# Mutating a nanobody against a bacterial DUF721 protein

The starting design is a nanobody modelled against a helix and the adjoining acidic loop of a bacterial DUF721 domain-containing protein.

Target: MKNKNAVPLKEALEDFFKEKKWGTNIKGYQIISHWGDLVAREVAQNSQPLKIQNQCLFLSVKSNVWANELNLRKGEIIQKINLKAEEEIISNILFKVQPSQF

Starting nanobody: QVQLVESGGGLVQPGGSLRLSCAASGFTLSDRGMTWVRQAPGKGPEWIAVIWKDGSTYRTDSTKGRFTISRDNAKNTLYLQMTSLKPEDTALYYCAKATMDPNKEGYRGPGTQVTVSS

Folding the sequences together gives this model.
């Protein structure tokens, strides 16, 4: 199951927020929907954002090696997201090793 | 009306320390994220550290913990404390509103030069 199906979910969430005028995590979902633009291609091929909850980005990764590598760089990833949002929407990243998703 | 003015740069020997200041007028520093950025000759801008509205901070790993961002809300002033300075830290340092494009008009100050040389 790939991130390409996030477009229908993203569209449904945007419609809900547009109708209710609630701006909780919509900026975060817009930013991570372009994951391949935020990170290097090799990172994008081996990781996939799952959700943002309580300022935590849940990130699916191909292997424990990728979890360790991205954990060493998670501060830079967090700040890239927050700088694009112009606010602190993420304070941590949690990794889930899910090889079957790649 | 919005203005950011940096100060505290200068010539310093390797191993030395400097404290940069960024005085803000026309807006309240604590209402948004603020960052320090540097630009060395022939290089693109590099963000150094950010402080968010709630006071939480993050700094780039490239300075290896030698630089610390802080602010004084009573003085509406942002600081960068630099220690153990090295020649590769030589750059123009400027403060900016926290954004991916800190060079936009109204988003940054003119900067203060830091030169680390024997």
């Amino acid at each position: 199951m790939k991130n390409k199906n996030a477009v229908p979910l993203k569209e449904a969430l945007e419609d809900f927020f547009k109708e209710k005028k609630w701006g909780t995590n919509i900026k975060g979902y817009q930013i991570i929907s372009h994951w391949g633009d935020l990170v290097a291609r090799e990172v994008a091929q081996n990781s996939q954002p799952l959700k943002i909850q309580n300022q935590c980005l849940f990130l699916s990764v191909k292997s424990n090696v990728w979890a360790n590598e991205l954990n060493l760089r998670k501060g830079e990833i967090i700040q890239k997201i927050n700088l694009k949002a112009e606010e602190e929407i993420i304070s941590n990243i949690l990794f889930k090793v899910q090889p079957s998703q790649f | 009306q919005v203005q950011l003015v940096e100060s505290g740069g200068g010539l310093v020997q390797p191993g030395g320390s400097l404290r940069l200041s960024c005085a803000a007028s026309g807006f309240t520093l604590s209402d948004r994220g603020m960052t320090w950025v540097r630009q060395a000759p022939g290089k693109g801008p590099e963000w150094i550290a950010v402080i968010w509205k709630d006071g939480s901070t993050y700094r780039t790993d490239s300075t290896k913990g030698r630089f610390t961002i802080s602010r004084d809300n009573a003085k509406n002033t942002l600081y960068l404390q630099m220690t153990s300075l090295k020649p590769e830290d030589t750059a123009l340092y400027y403060c900016a509103k926290a954004t991916m494009d800190p060079n936009k008009e109204g988003y940054r100050g003119p900067g203060t030069q830091v030169t680390v040389s024997s």

Numbering runs sequentially along each chain. All structures and binding effects here are computed predictions, not experimental findings.

Along the target helix, the binder's framework W47 rests on Q79 and L83, while its D61 lies near the like-charged E76. In CDR2, W52 hydrogen-bonds to target Q79 and packs against N82, E87 and E88, and Y58 covers target G75 and Q79. Binder S56 hydrogen-bonds to target E88, with the binder's acidic D54 nearby. In CDR3, T99 hydrogen-bonds to target E86, and M100 lies across target K80, L83 and K84.

Each step mutates the template, the best design so far, and only improvements carry forward.

## Step 1: T99N/Y107N

Problem: T99 hydrogen-bonds to target E86, which CDR3's Y107 only grazes. If we introduce T99N/Y107N, should we expect improvement?

Solution: No, expect a decline. No reliable pose emerges, so contacts cannot show which asparagine is responsible.

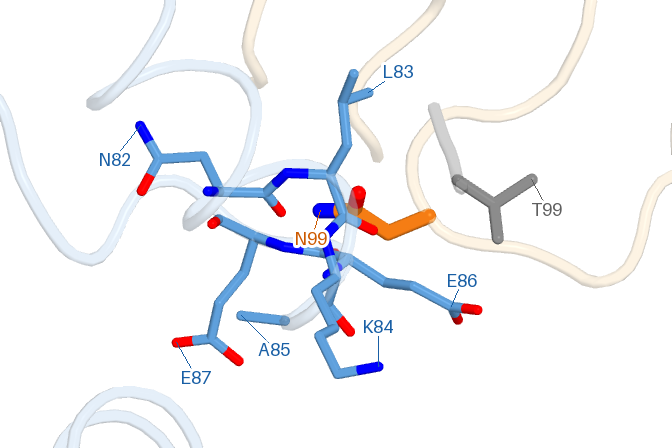
T99N overlaid on the template's pose near target N82 to E87, with the old side chain gray, the new orange and the target blue. Only one of the repeated predictions is pictured each time, with dashes for its possible hydrogen bonds; the description keeps to bonds found in a majority of the models.

## Step 2: L29I

Problem: L29, in CDR1, makes no lasting target contact. Is L29I an upgrade?

Solution: Yes, a large predicted upgrade, and it enters the template. I29 also stays off the target, but binder Y107 now packs against target E86. Isoleucine may reposition the loops from within, though the contacts do not establish this.

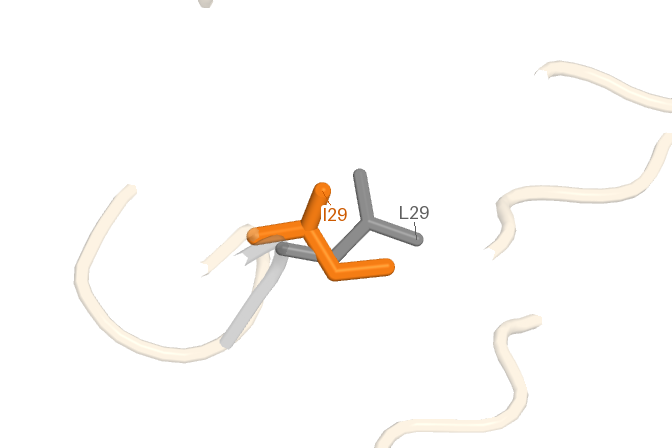
L29I, with no target residue close enough to draw.

## Step 3: M100T

Problem: M100 rests on target L83 and K84, sharing a backbone hydrogen bond with L83. State how M100T alters the interaction.

Solution: The predicted interaction is greatly diminished, with no dependable pose. Threonine is probably too short and polar to cover the leucine and the lysine's hydrocarbon stem.

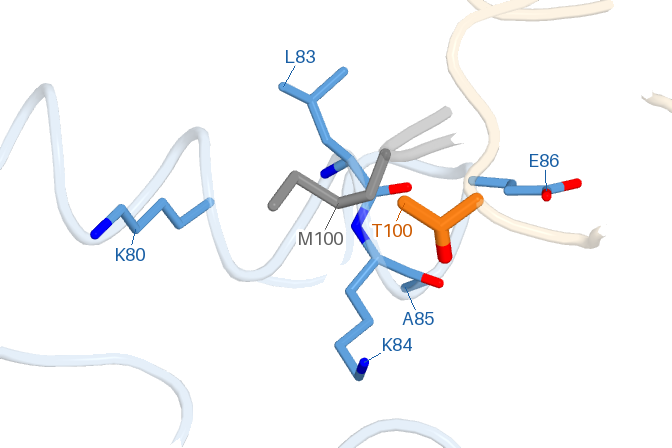
M100T overlaid on the template's pose near target K80, L83 and K84.

## Step 4: D54S/S56H

Problem: D54 sits near the like-charged target E88, to which S56 hydrogen-bonds. Should we expect D54S/S56H to improve the binder?

Solution: Yes, improvement is expected, and both mutations join L29I in the template. S54 and H56 each hydrogen-bond to target E88, H56 also packs against it, and W52 gains target L83. Relieved repulsion and added packing plausibly help, though their shares are unknown.

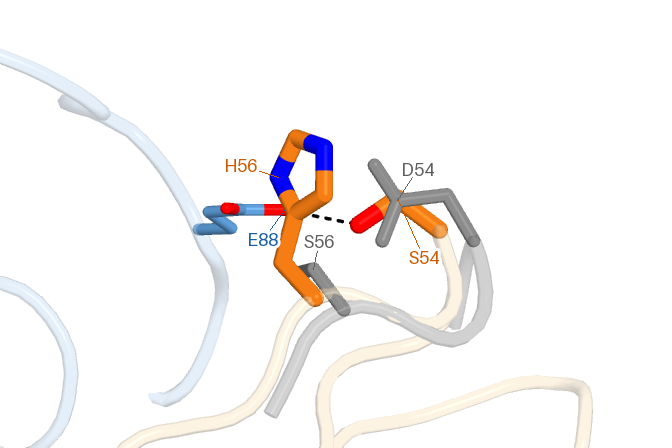
D54S/S56H beside target E88.

## Step 5: W52Y/T99S

Problem: W52 spans target N82, L83, E87 and E88, while T99 bonds to target E86. Is W52Y/T99S an upgrade?

Solution: No, a steep predicted downgrade, without a credible pose. Both replacements keep the general chemistry but are smaller, so lost packing is a possible cause.

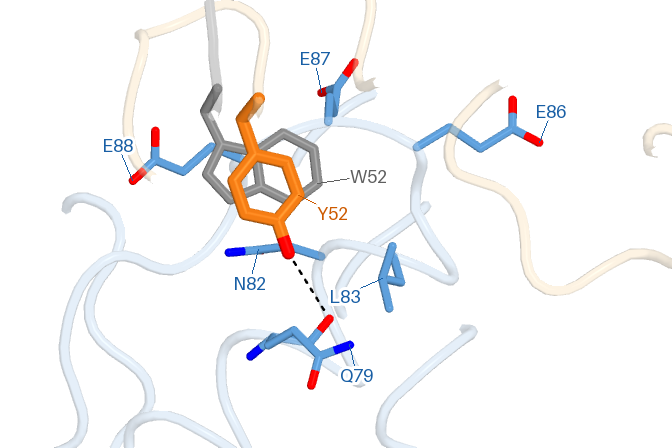
W52Y among target Q79, N82, L83 and E86 to E88.

## Step 6: Y58I/Y107G

Problem: Y58 covers target G75 and Q79, and Y107 now hydrogen-bonds to target E86. State how Y58I/Y107G alters the interaction.

Solution: Modelled binding falls sharply, and the placement becomes uncertain. Isoleucine lacks a flat ring to lay over the helix, and glycine has no side chain to bond with. Either could matter.

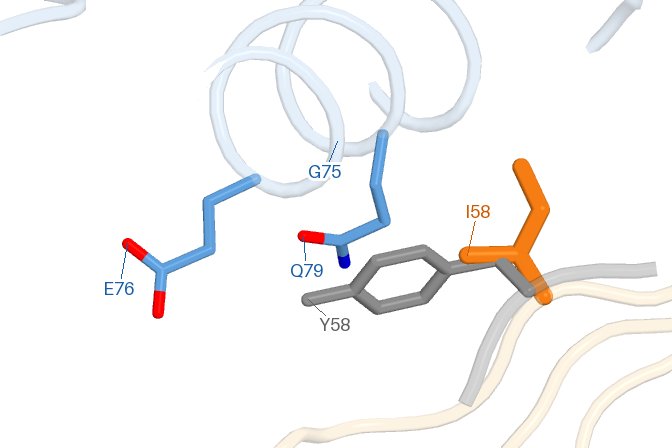
Y58I beside target G75, E76 and Q79.

## Step 7: Y58E/T99I

Problem: Y58 lies on target G75 and Q79, and T99 bonds to target E86. If we introduce Y58E/T99I, should the binder improve?

Solution: No, expect a large decline. No pose is trustworthy. Glutamate may be repelled by the acidic surroundings, while isoleucine lacks threonine's hydroxyl.

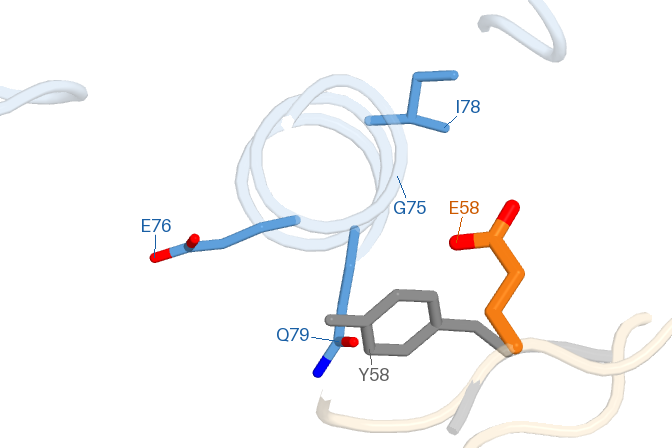
Y58E overlaid on the template's pose near target G75, E76, I78 and Q79.

## Step 8: W52Y/K104N

Problem: W52 spans the target's helix and loop, and CDR3's K104 forms a salt bridge with target E86. Is W52Y/K104N an upgrade?

Solution: No, a major computed downgrade, with no settled placement. The smaller ring, the lost positive charge or both may be responsible.

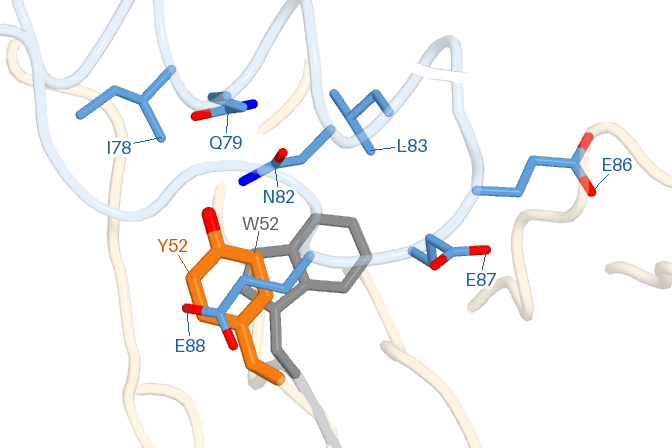
W52Y overlaid on the template's pose near target N82, L83 and E86 to E88.

## Step 9: Y58I/T99K

Problem: Y58 contacts target G75 and Q79, and T99 bonds to target E86. How does Y58I/T99K alter the interaction?

Solution: It is predicted to weaken greatly, leaving the pose unresolved. Lysine complements the target's acidic loop in charge, but may fit poorly or fail to offset the missing ring.

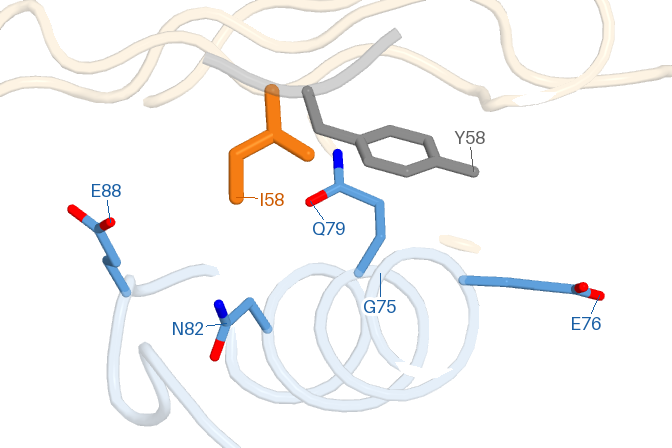
Y58I with target G75, E76, Q79, N82 and E88.

## Step 10: Y58R/Y107L

Problem: Y58 covers target G75 and Q79, and Y107 bonds to target E86. Should we expect Y58R/Y107L to help?

Solution: No, expect a severe decline. R58 meets target I78 instead, and L107 makes no lasting contact. Binder W47 and M100 gain helix contacts, but S54 and K104 lose their bonds to target E88 and E86, suggesting a loosened hold on the loop.

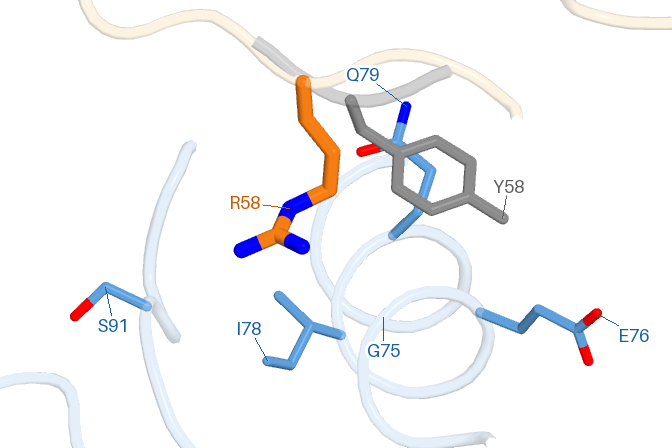
Y58R with target G75, E76, I78, Q79 and S91.

## Step 11: W52A/T99M

Problem: W52 packs against target N82, L83, E87 and E88, and T99 against target E86. Is W52A/T99M an upgrade?

Solution: No, a predicted downgrade. The binder adopts another pose, with A52 on target S33 and M99 brushing target Q30, I31 and H34. Losing both indole and hydroxyl probably undermines the original fit.

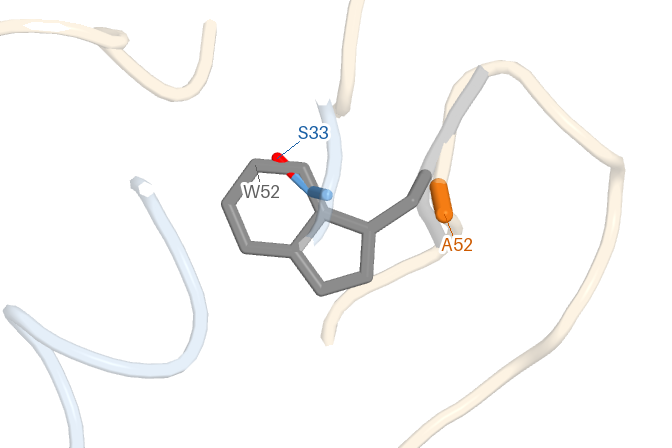
W52A beside target S33, with the old binder overlaid on the new pose.

## Step 12: Y58D

Problem: Y58 rests on target G75 and Q79. State how Y58D alters the interaction.

Solution: The computed interaction is greatly diminished, with no reliable pose. This lone mutation shows that position 58 matters. Short, charged aspartate presumably cannot replace a ring over the surface that glycine leaves exposed.

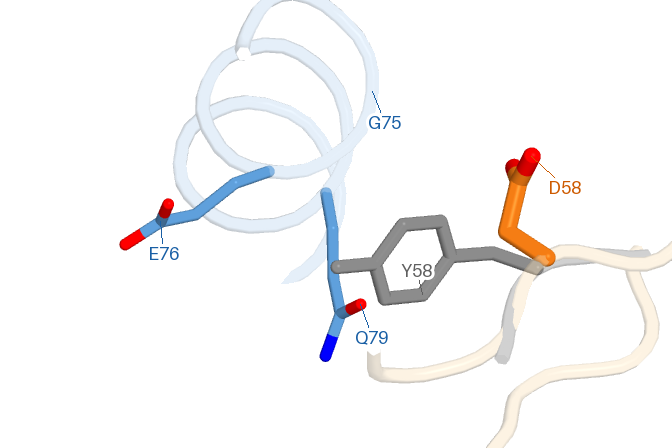
Y58D overlaid on the template's pose near target G75, E76 and Q79.

## Step 13: Y58H/A98R

Problem: Y58 covers target G75 and Q79, while CDR3's A98 skims target L83 and E86. If we introduce Y58H/A98R, should we expect improvement?

Solution: No, expect a large decline. The binder finds no convincing position. Histidine may cover too little helix, or arginine may crowd the interface.

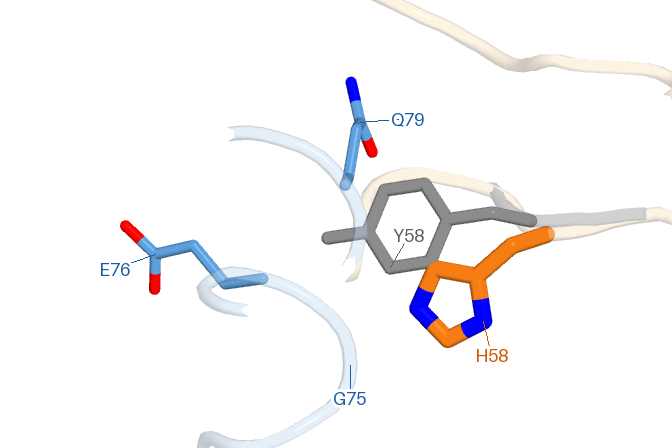
Y58H overlaid on the template's pose near target G75, E76 and Q79.

## Step 14: W52Q/K104N

Problem: W52 sits where the target's helix meets its loop, and K104 pairs with target E86. Is W52Q/K104N an upgrade?

Solution: No, a large modelled downgrade, without a dependable pose. As in step 8, ring surface and charge are lost together, so their effects cannot be separated.

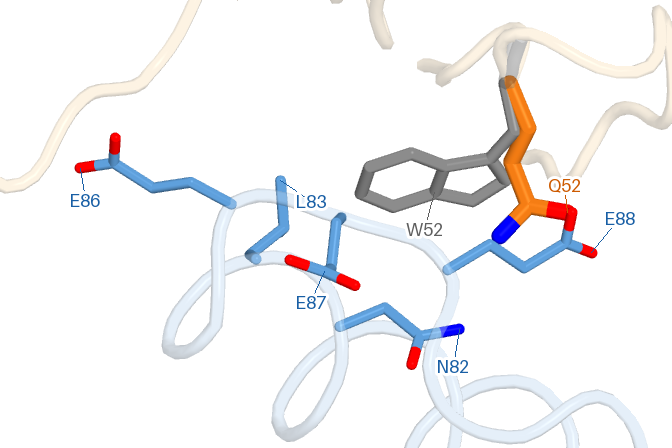
W52Q overlaid on the template's pose near target N82, L83 and E86 to E88.

## Step 15: T99S/Y107F

Problem: T99 and Y107 both touch and hydrogen-bond to target E86. How does T99S/Y107F alter the interaction?

Solution: The predicted interaction is diminished. S99 keeps its contacts, F107 disengages, and Y58 trades target Q79 for I78. This suggests a role for the hydroxyl of Y107, without isolating it.

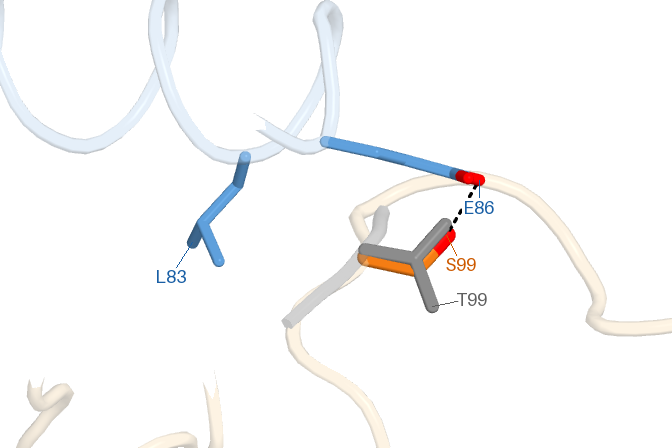
T99S beside target L83 and E86.

## Step 16: T99Q/M100L

Problem: T99 bonds to target E86, and M100 covers target L83 and K84. Should we expect T99Q/M100L to improve the binder?

Solution: No, expect a decline. L100 preserves the packing and backbone bond, while Q99 touches target E86 without hydrogen bonding. That missing bond is a plausible cost, though leucine's shape may contribute.

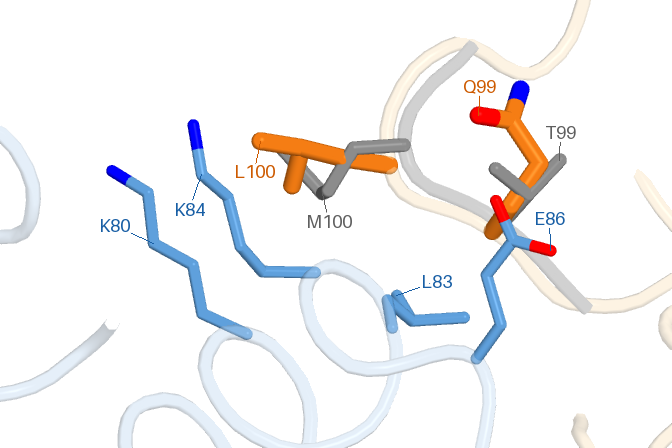
T99Q/M100L with target K80, L83, K84 and E86.

## Step 17: T99R/M100T

Problem: T99 again engages target E86, and M100 target L83 and K84. Is T99R/M100T an upgrade?

Solution: No, a large predicted downgrade. T100 bonds to the backbone of target L83 and K84 but loses the packing, consistent with step 3. Target E86 touches R99 and gains a salt bridge to binder K97, yet loses its bonds to binder positions 99, 104 and 107. Arginine may disrupt that network.

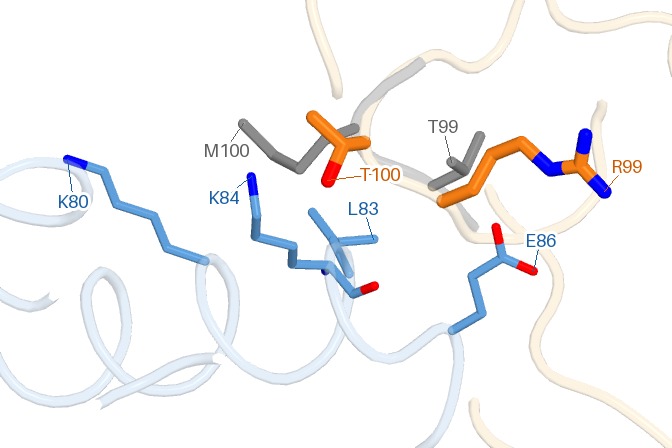
T99R/M100T with target K80, L83, K84 and E86.

## Step 18: Y58E/Y107F

Problem: Y58 lies over target G75 and Q79, and Y107 bonds to target E86. State how Y58E/Y107F alters the interaction.

Solution: Predicted binding is greatly diminished. E58 hydrogen-bonds to target N82 but approaches the like-charged E88, and F107 only grazes target E86. Repulsion, lost helix packing and the missing hydroxyl may all contribute.

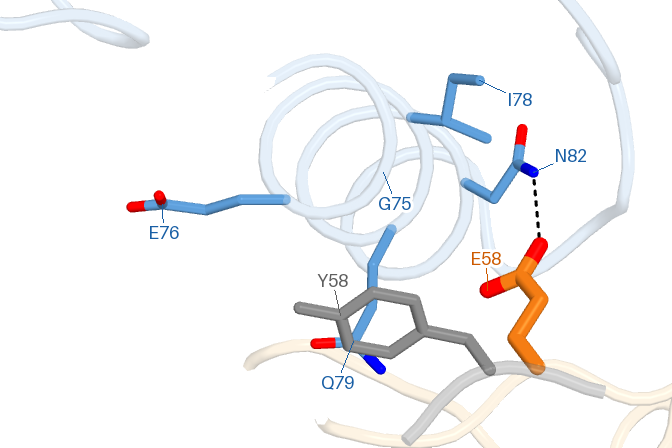
Y58E with target G75, E76, I78, Q79 and N82.

## What the target wants

The best design is L29I/D54S/S56H, predicted to be far better than the start, with moderate confidence in its interface.

Its sequence: QVQLVESGGGLVQPGGSLRLSCAASGFTISDRGMTWVRQAPGKGPEWIAVIWKSGHTYRTDSTKGRFTISRDNAKNTLYLQMTSLKPEDTALYYCAKATMDPNKEGYRGPGTQVTVSS

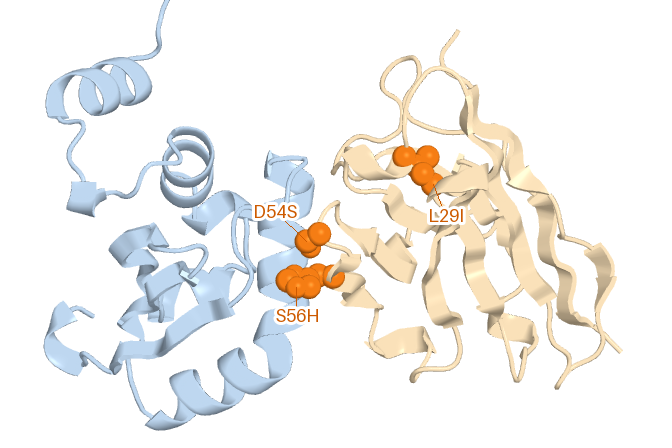
The final complex, with the target pale blue, the binder pale orange and the L29I/D54S/S56H side chains as orange spheres.

Along the target helix, the predictions favor broad aromatic or long nonpolar side chains: binder Y58 over target G75 and Q79, M100 over target L83 and K84, and W52 where the loop begins. Single mutations support Y58 and M100, whereas W52 is tested only in pairs. Away from the interface, binder position 29 favors isoleucine over leucine.

At the acidic loop, they favor well-placed hydrogen-bond donors and a complementary charge: S54 and H56 for target E88, and T99, Y107 and K104 for target E86, all on evidence from paired mutations. They argue against acidic residues at binder positions 54 and 58, smaller side chains at 52, a short polar one at 100, and losing the hydroxyls at 99 and 107, even in exchange for a positive charge at 99.